# Nanobody substitutions against a DUF1694 domain-containing protein

Target, a DUF1694 domain-containing protein: MSEEKLKEVLKQGVYGSPEIRPDERRLFLSTLRERVHLALTNRQVREQGMYREANEMMSKSGLKMYLNGALNYPAYSNYVQAANKNGVPFTIVNDGKDSPVGLVLASDYAVEKEHIFIEDELYNRDMK

Starting nanobody, numbered sequentially rather than by an antibody scheme: QVQLVESGGGLVQAGGSLRLSCAASGFTTRPLLTYWYRQAPGKEREWVAAIYWRSGRTEYADSVKGRFTISRDNAKNTVYLQMNSLKPEDTAVYYCYVIQNRQYWGQGTQVTVSA

A model of the two together, with the target as the first chain:
Amino acid sequence: MSEEKLKEVLKQGVYGSPEIRPDERRLFLSTLRERVHLALTNRQVREQGMYREANEMMSKSGLKMYLNGALNYPAYSNYVQAANKNGVPFTIVNDGKDSPVGLVLASDYAVEKEHIFIEDELYNRDMK
Amino acid sequence: QVQLVESGGGLVQAGGSLRLSCAASGFTTRPLLTYWYRQAPGKEREWVAAIYWRSGRTEYADSVKGRFTISRDNAKNTVYLQMNSLKPEDTAVYYCYVIQNRQYWGQGTQVTVSA
């Protein structure tokens, strides 16, 4: 199957409607894997400072940020401040408590990024 | 290097059963979710079933609910699709799709159900 044909199939919503995939939406904090530009795990969001990749991503247009409501505000407040500075709208998602994902930067349309996580030691601890 | 290997397809008469496997190797962390899709000639690819690795929760398309069962073997990093009460309209190439950091597609395995 060609890469172009695969992308076409994914864009047409062959994965089913969003209402049919509730666990994927819980995993990715209300959005779908295909729309994600970057995801950080819960421990990555809690880490002191801010992941450079997330901060750089927020300067791009057309993104929305989703935050895992199971995290305490101090864990993600720096990301909220960066989103506000860059005009990135954000939502605190309350049904992600069993998700290892703490933060998602996504568009409203499929982008099909090959890599969406940063596979460091904190990622490995959350994804075991 | 990650590989997905699908197997278990074949020719079966209507009312029969097949068990498909999707074996994953090379992952350093557990997959997040696995879907089965199918595509009949000249038709769009259709989602069939899902399993969410952390919770074990499963989902099915209405057209297969009650007849197909998706399951996993964590020790073997393998997902199965048990297909019972097969119908000619189940004839298709079946693909596994795995989300981890990257998304991975298997090569597909042909299932043909004769009347």
């Amino acid at each position: 199957m060609s890469e172009e044909k695969l992308k076409e199939v994914l864009k047409q919503g062959v994965y089913g409607s969003p209402e049919i995939r509730p666990d994927e939406r819980r995993l990715f904090l209300s959005t779908l894997r295909e729309r994600v530009h970057l995801a950080l795990t819960n421990r990555q969001v809690r880490e002191q400072g801010m992941y450079r990749e997330a901060n750089e991503m927020m300067s791009k247009s057309g993104l929305k940020m989703y935050l895992n409501g199971a995290l305490n505000y101090p864990a993600y407040s720096n990301y909220v401040q960066a989103a506000n500075k860059n005009g990135v709208p954000f939502t605190i998602v309350n049904d992600g408590k069993d998700s290892p994902v703490g933060l998602v930067l996504a568009s409203d349309y499929a982008v099909e990024k090959e890599h969406i996580f940063i596979e460091d030691e904190l990622y490995n601890r959350d994804m075991k | 290097q990650v590989q997905l290997v699908e197997s278990g397809g074949g020719l079966v008469q209507a009312g029969g059963s097949l068990r498909l496997s999707c074996a994953a190797s090379g992952f350093t962390t557990r997959p997040l979710l696995t879907y089965w899709y199918r595509q009949a000639p000249g038709k769009e690819r259709e989602w069939v079933a899902a399993i969410y690795w952390r919770s074990g929760r499963t989902e099915y398309a209405d057209s297969v609910k009650g007849r197909f069962t998706i399951s996993r073997d964590n020790a073997k990093n393998t997902v199965y699709l048990q297909m019972n009460s097969l119908k000619p309209e189940d004839t298709a190439v079946y693909y596994c799709y795995v989300i981890q950091n990257r998304q991975y597609w298997g090569q597909g395995t042909q299932v043909t159900v004769s009347a």

All structures were modelled, so every effect on binding is a prediction and not a measurement.

## 1. N to R at position 101

In the starting binder, which served as the first reference, N101 of CDR3 hydrogen-bonded to target E119 and the backbone of I116 and F117, while its own backbone bonded to target R33. Introduced into the reference, N to R at position 101 produced a large loss in predicted binding.

No reliable pose emerged. A long, charged side chain probably could not reproduce the amide's bonds to the target backbone.

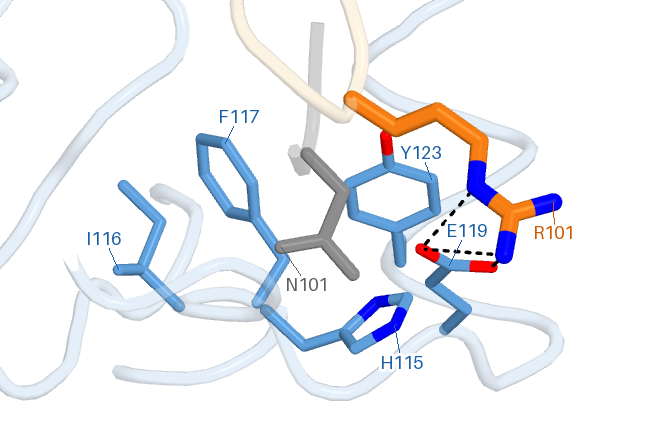
N to R at position 101, with the old side chain gray, the new one orange, and target residues including I116, F117 and E119 blue. Here and below, any dashes link polar atoms that lie close in one sampled model; the discussion ignores those that don't recur across predictions.

## 2. Y to I at position 97

Binder Y97, in CDR3, had no lasting contact with the target. It seemed that Y to I at position 97 left predicted affinity far lower.

The complex could not be modelled with confidence, and the contacts did not explain the loss. The ring may have supported the nanobody's own structure.

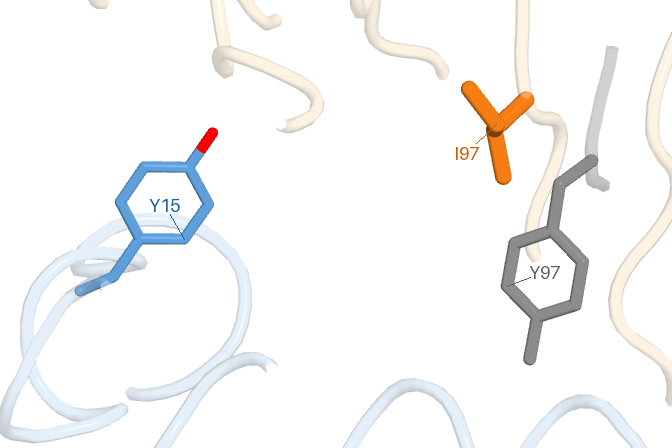
Y to I at position 97, shown with target Y15.

## 3. L to A at position 33

The next substitution was L to A at position 33 in CDR1, where leucine lay against target E24. The resulting design was predicted to bind far more tightly and became the new reference.

Alanine made no persistent target contact. However, binder W47 and E59 now touched target R21, and E59 gained a hydrogen bond to the backbone of target D23. Removing a bulky hydrophobic group beside an acidic residue may have let the neighboring surfaces fit more closely.

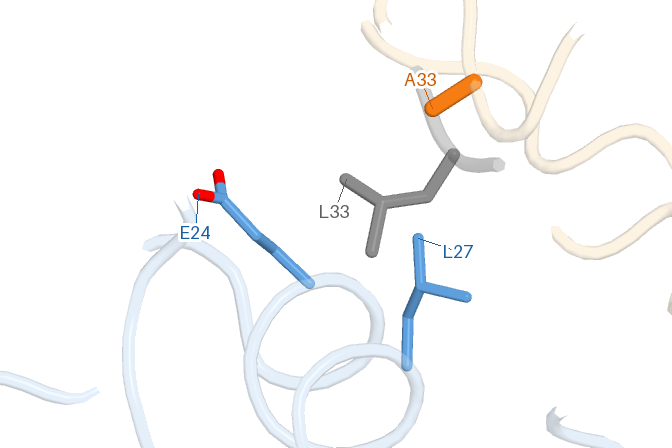
L to A at position 33, shown with target E24 and L27.

## 4. R to Y at position 57

Binder R57, in CDR2, formed a salt bridge with target D23, although it also lay near the positive target R26. For R to Y at position 57, predicted binding was much lower, and arginine stayed.

Tyrosine rested on target D98 in a shifted pose, and binder Y35 lost its hydrogen bond to target E24. The new packing probably could not replace the charge pairing with D23.

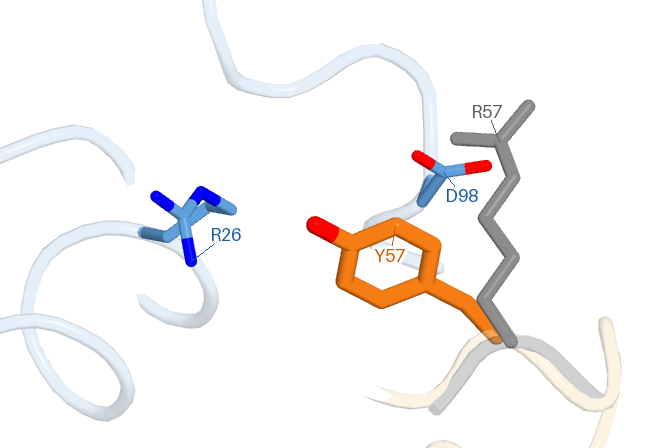
R to Y at position 57 with target R26 and D98, the old binder overlaid on the new pose.

## 5. E to S at position 59

Binder E59, in CDR2, lay along target R21, P22 and D23, bonding to the D23 backbone despite their like charges. Introduced into the reference, E to S at position 59 produced a large drop in computed binding.

Serine hydrogen-bonded to target D23 but lost the packing along this stretch, and binder W47 parted from target R21. Glutamate's reach apparently mattered more than relief from charge repulsion.

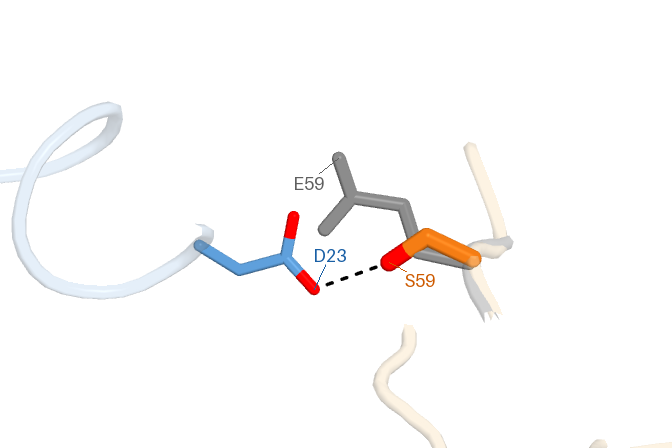
E to S at position 59 with target D23, the old binder overlaid on the new pose.

## 6. L to Y at position 32

Binder L32, in CDR1, sat in a hydrophobic patch formed by target L27, F28, F117 and M127. It appeared that L to Y at position 32 left modelled affinity far lower.

The design had no dependable pose. A rigid ring with a polar tip was probably a poor fit for the space that leucine filled.

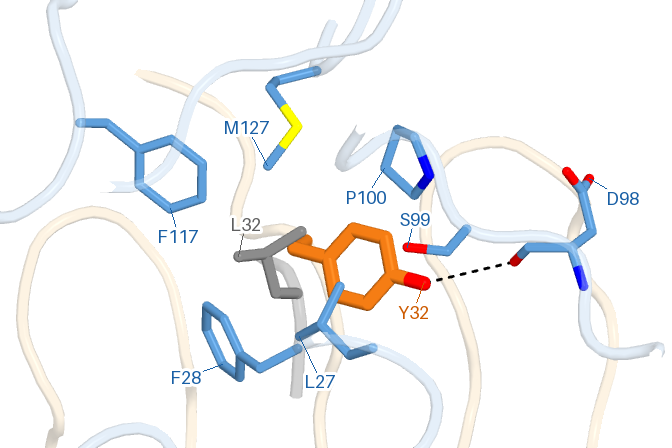
L to Y at position 32, with target residues including L27, F28, F117 and M127.

## 7. Y to F at position 35

This design carried Y to F at position 35 in CDR1, where tyrosine touched target R21 and hydrogen-bonded to E24. It was predicted to be a much looser binder than the reference.

Its placement on the target was uncertain. Because phenylalanine lacks only the hydroxyl, the result suggested that this group's hydrogen bond helped anchor the binder.

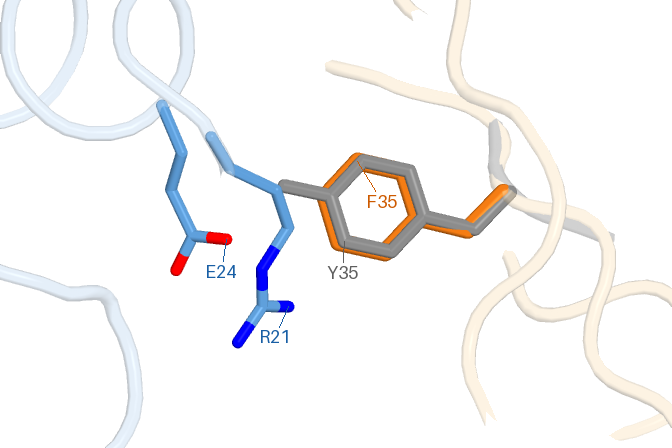
Y to F at position 35 with target R21 and E24, the variant overlaid on the earlier pose.

## 8. R to Q at position 54

Binder R54, in CDR2, touched target P100 and donated a hydrogen bond to the backbone of target D126. For R to Q at position 54, computed binding was far lower.

Glutamine kept the P100 contact but lacked the bond. The pose also moved, breaking the bond from binder Y35 to target E24 and separating binder W47 from target I20 and R21. Arginine's length may have helped hold the wider interface in register.

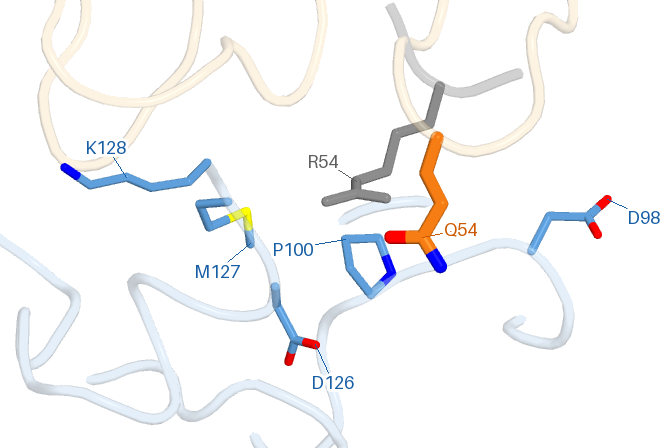
R to Q at position 54, with target residues including P100 and D126.

## 9. Y to D at position 35

Binder Y35 still lay against target R21 and bonded to E24. Placed in the reference, Y to D at position 35 produced a loss in predicted binding.

In a shifted pose, aspartate made neither contact and sat near the negative target D23. A short acid probably suited this acidic region poorly. Contacts gained elsewhere, including a bond from binder R30 to the backbone of target K128, may explain why the loss was smaller than with phenylalanine.

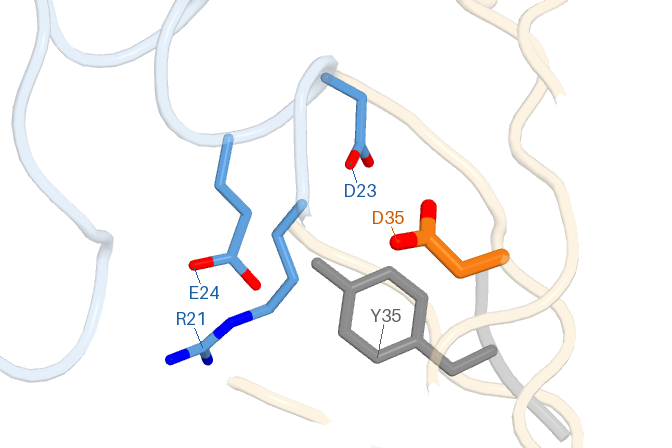
Y to D at position 35, shown with target R21, D23 and E24.

## 10. L to E at position 32

The reference retained L32 against target L27, F28, F117 and M127. It seemed that L to E at position 32 left expected affinity much lower.

Modelling gave no trustworthy arrangement of the pair. Burying a charge among nonpolar side chains was probably costly, and together with the tyrosine result this pointed to a need for a compact hydrophobic residue.

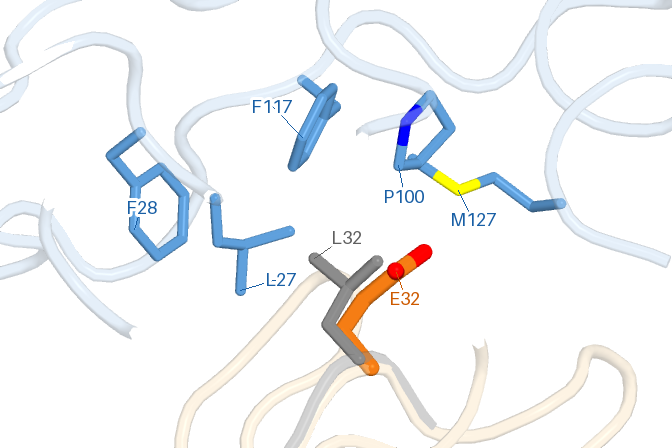
L to E at position 32 with target L27, F28, F117 and M127, the variant overlaid on the earlier pose.

## 11. Y to I at position 52

Under evaluation was Y to I at position 52 in CDR2, where tyrosine touched target D23 and E24 and bonded to the E24 backbone. The design was predicted to bind far more loosely than the reference.

Isoleucine kept only the D23 contact, and binder Y35 and E59 both lost touch with target R21. A short, branched side chain probably lacked the reach and the hydrogen-bond donor that this site favored.

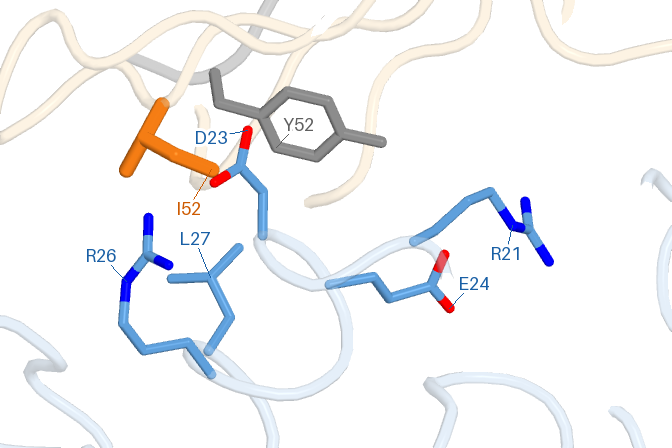
Y to I at position 52, with target residues including R21, D23 and E24.

## 12. Q to N at position 103

Binder Q103, in CDR3, rested on target R33 and hydrogen-bonded to target E112. For Q to N at position 103, predicted binding was about steady, and the reference kept glutamine.

Asparagine stayed against R33 and bonded to it in place of E112. One polar contact seemingly made up for the other.

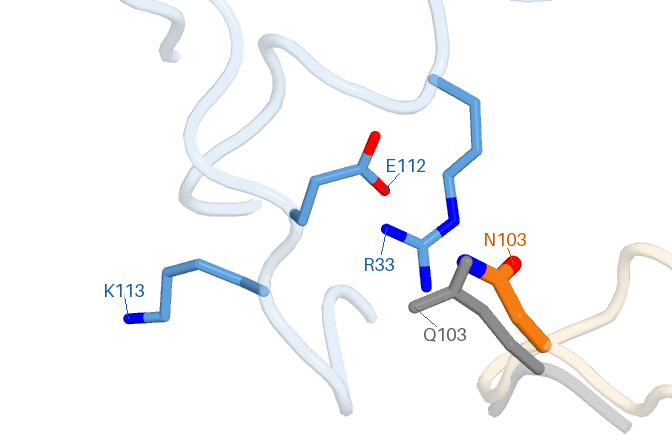
Q to N at position 103, shown with target R33, E112 and K113.

## 13. Y to W at position 52

Binder Y52 contacted target D23 and E24, with a hydrogen bond to the E24 backbone. Introduced into the reference, Y to W at position 52 produced a gain in predicted binding. This design, which also carried A33, became the reference.

Tryptophan hydrogen-bonded to target D23 and spread across D23, R26, L27, D98 and S99. The pose shifted, with binder Y35 moving its hydrogen bond from target E24 to D23 and binder T29 reaching target Y123. The larger ring probably helped by covering more surface while still offering a donor.

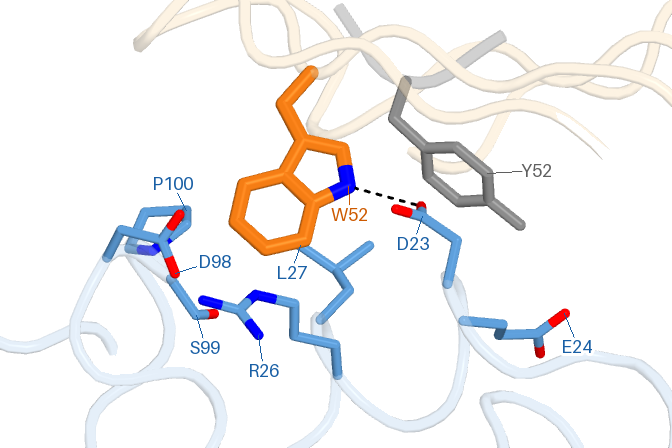
Y to W at position 52, with target residues including D23, R26, L27, D98 and S99.

## 14. N to Q at position 101

In the new reference, binder N101 touched target H115, F117 and E119, and bonded to target R33, E119 and the backbone of I116 and F117. It appeared that N to Q at position 101 left predicted affinity about where it was, so asparagine stayed.

Glutamine preserved all of these except the hydrogen bond to E119, and binder L32 regained contact with target F28. An amide able to bond to the target backbone was likely the important feature.

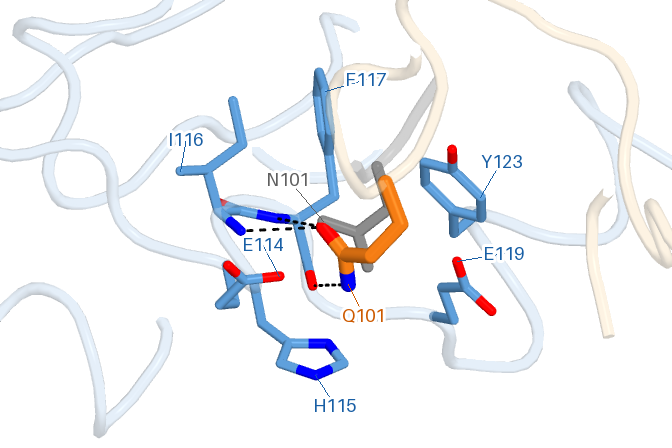
N to Q at position 101, with target residues including H115, I116, F117 and E119.

## 15. N to G at position 101

This design carried N to G at position 101, removing the side chain that engaged target H115, I116, F117 and E119. It was predicted to be a looser binder than the reference.

Glycine retained only the bond from its backbone to target R33, and binder T29 left target Y123. The backbone bond alone was apparently not enough to stand in for the amide.

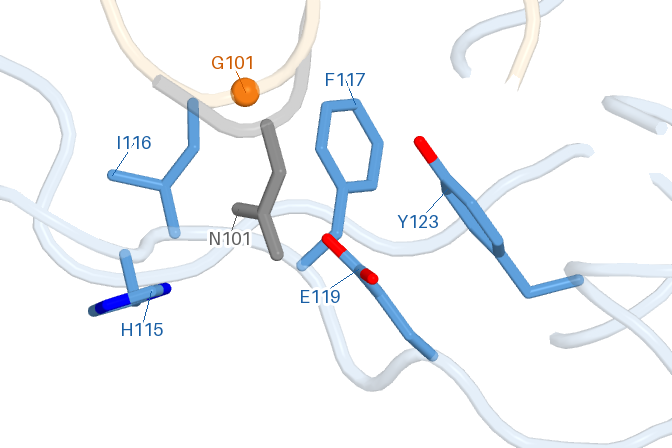
N to G at position 101, shown with target H115, I116, F117, E119 and Y123.

## 16. Q to S at position 103

Binder Q103 still lay on target R33 and bonded to target E112. For Q to S at position 103, computed binding was roughly unchanged, and the substitution was not kept.

Serine touched R33 without bonding to E112, suggesting that this bond was dispensable. Elsewhere, binder N101 gained a backbone-to-backbone bond with target I116, while binder R54 lost its bond to target D126. These changes may have offset each other.

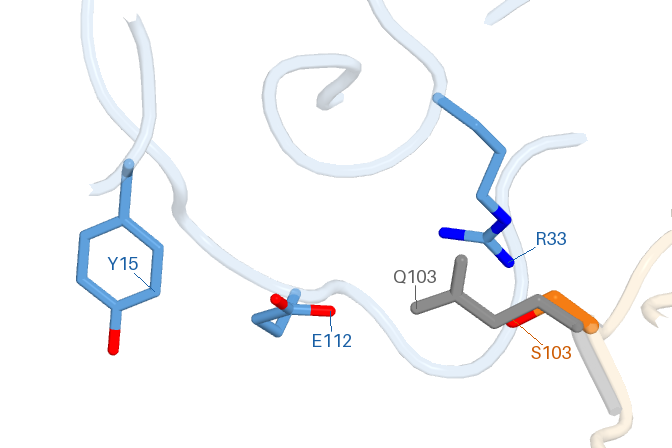
Q to S at position 103, shown with target Y15, R33 and E112.

## 17. N to R at position 101

Binder N101 held its bonds to target R33, E119 and the backbone of I116 and F117. Introduced into the reference that now carried A33 and W52, N to R at position 101 produced a large loss in predicted binding.

Arginine formed a salt bridge with target E119 and touched H115, but the bonds to R33 and the target backbone disappeared. Binder T29 also left target M127, and binder R102 left H115. The charge pair apparently could not repay the disrupted network.

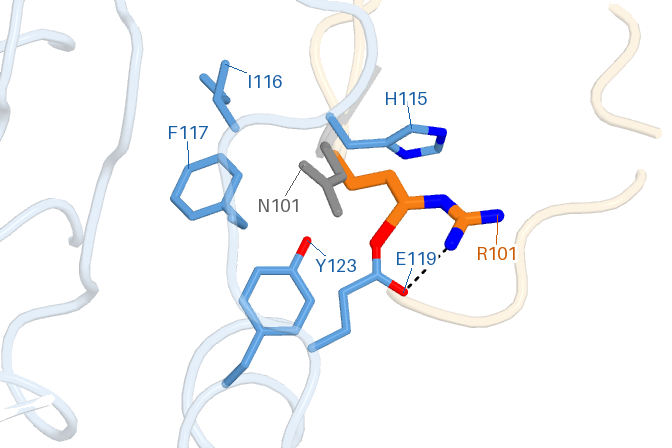
N to R at position 101, shown with target H115, I116, F117, E119 and Y123.

## The final design and what the target favored

The best design was design 13, which combined L to A at position 33 with Y to W at position 52. It was predicted to bind far better than the starting nanobody, and its interface was modelled with confidence.

Final sequence: QVQLVESGGGLVQAGGSLRLSCAASGFTTRPLATYWYRQAPGKEREWVAAIWWRSGRTEYADSVKGRFTISRDNAKNTVYLQMNSLKPEDTAVYYCYVIQNRQYWGQGTQVTVSA

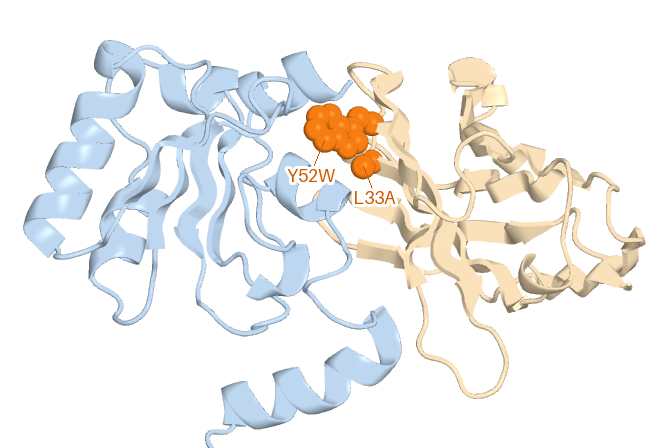
The final complex, with the target pale blue, the binder pale orange, and side chains that differ from the start as orange spheres.

In CDR1, the predictions favored a compact hydrophobic leucine at position 32 against target L27, F117 and M127, a small residue at 33, and a tyrosine at 35 whose hydroxyl could reach target D23 or E24. In CDR2, they favored a broad aromatic donor at 52 and arginine at 57, which paired with target D23 and D98 in the final model. The long side chains of binder R54 and E59 also fared better than their shorter replacements.

In CDR3, the predictions favored an amide, N or Q, at position 101 to bond with the backbone of target I116 and F117. Position 103 tolerated smaller polar residues that stayed against target R33, while binder Y97 was worth keeping despite having no lasting target contact.

The models argued against a bulky ring or an acid at binder position 32, loss of the hydroxyl at 35, isoleucine at 52 or 97, and tyrosine in place of the charge at 57. They also disfavored glycine and arginine at 101, even when arginine offered a new salt bridge.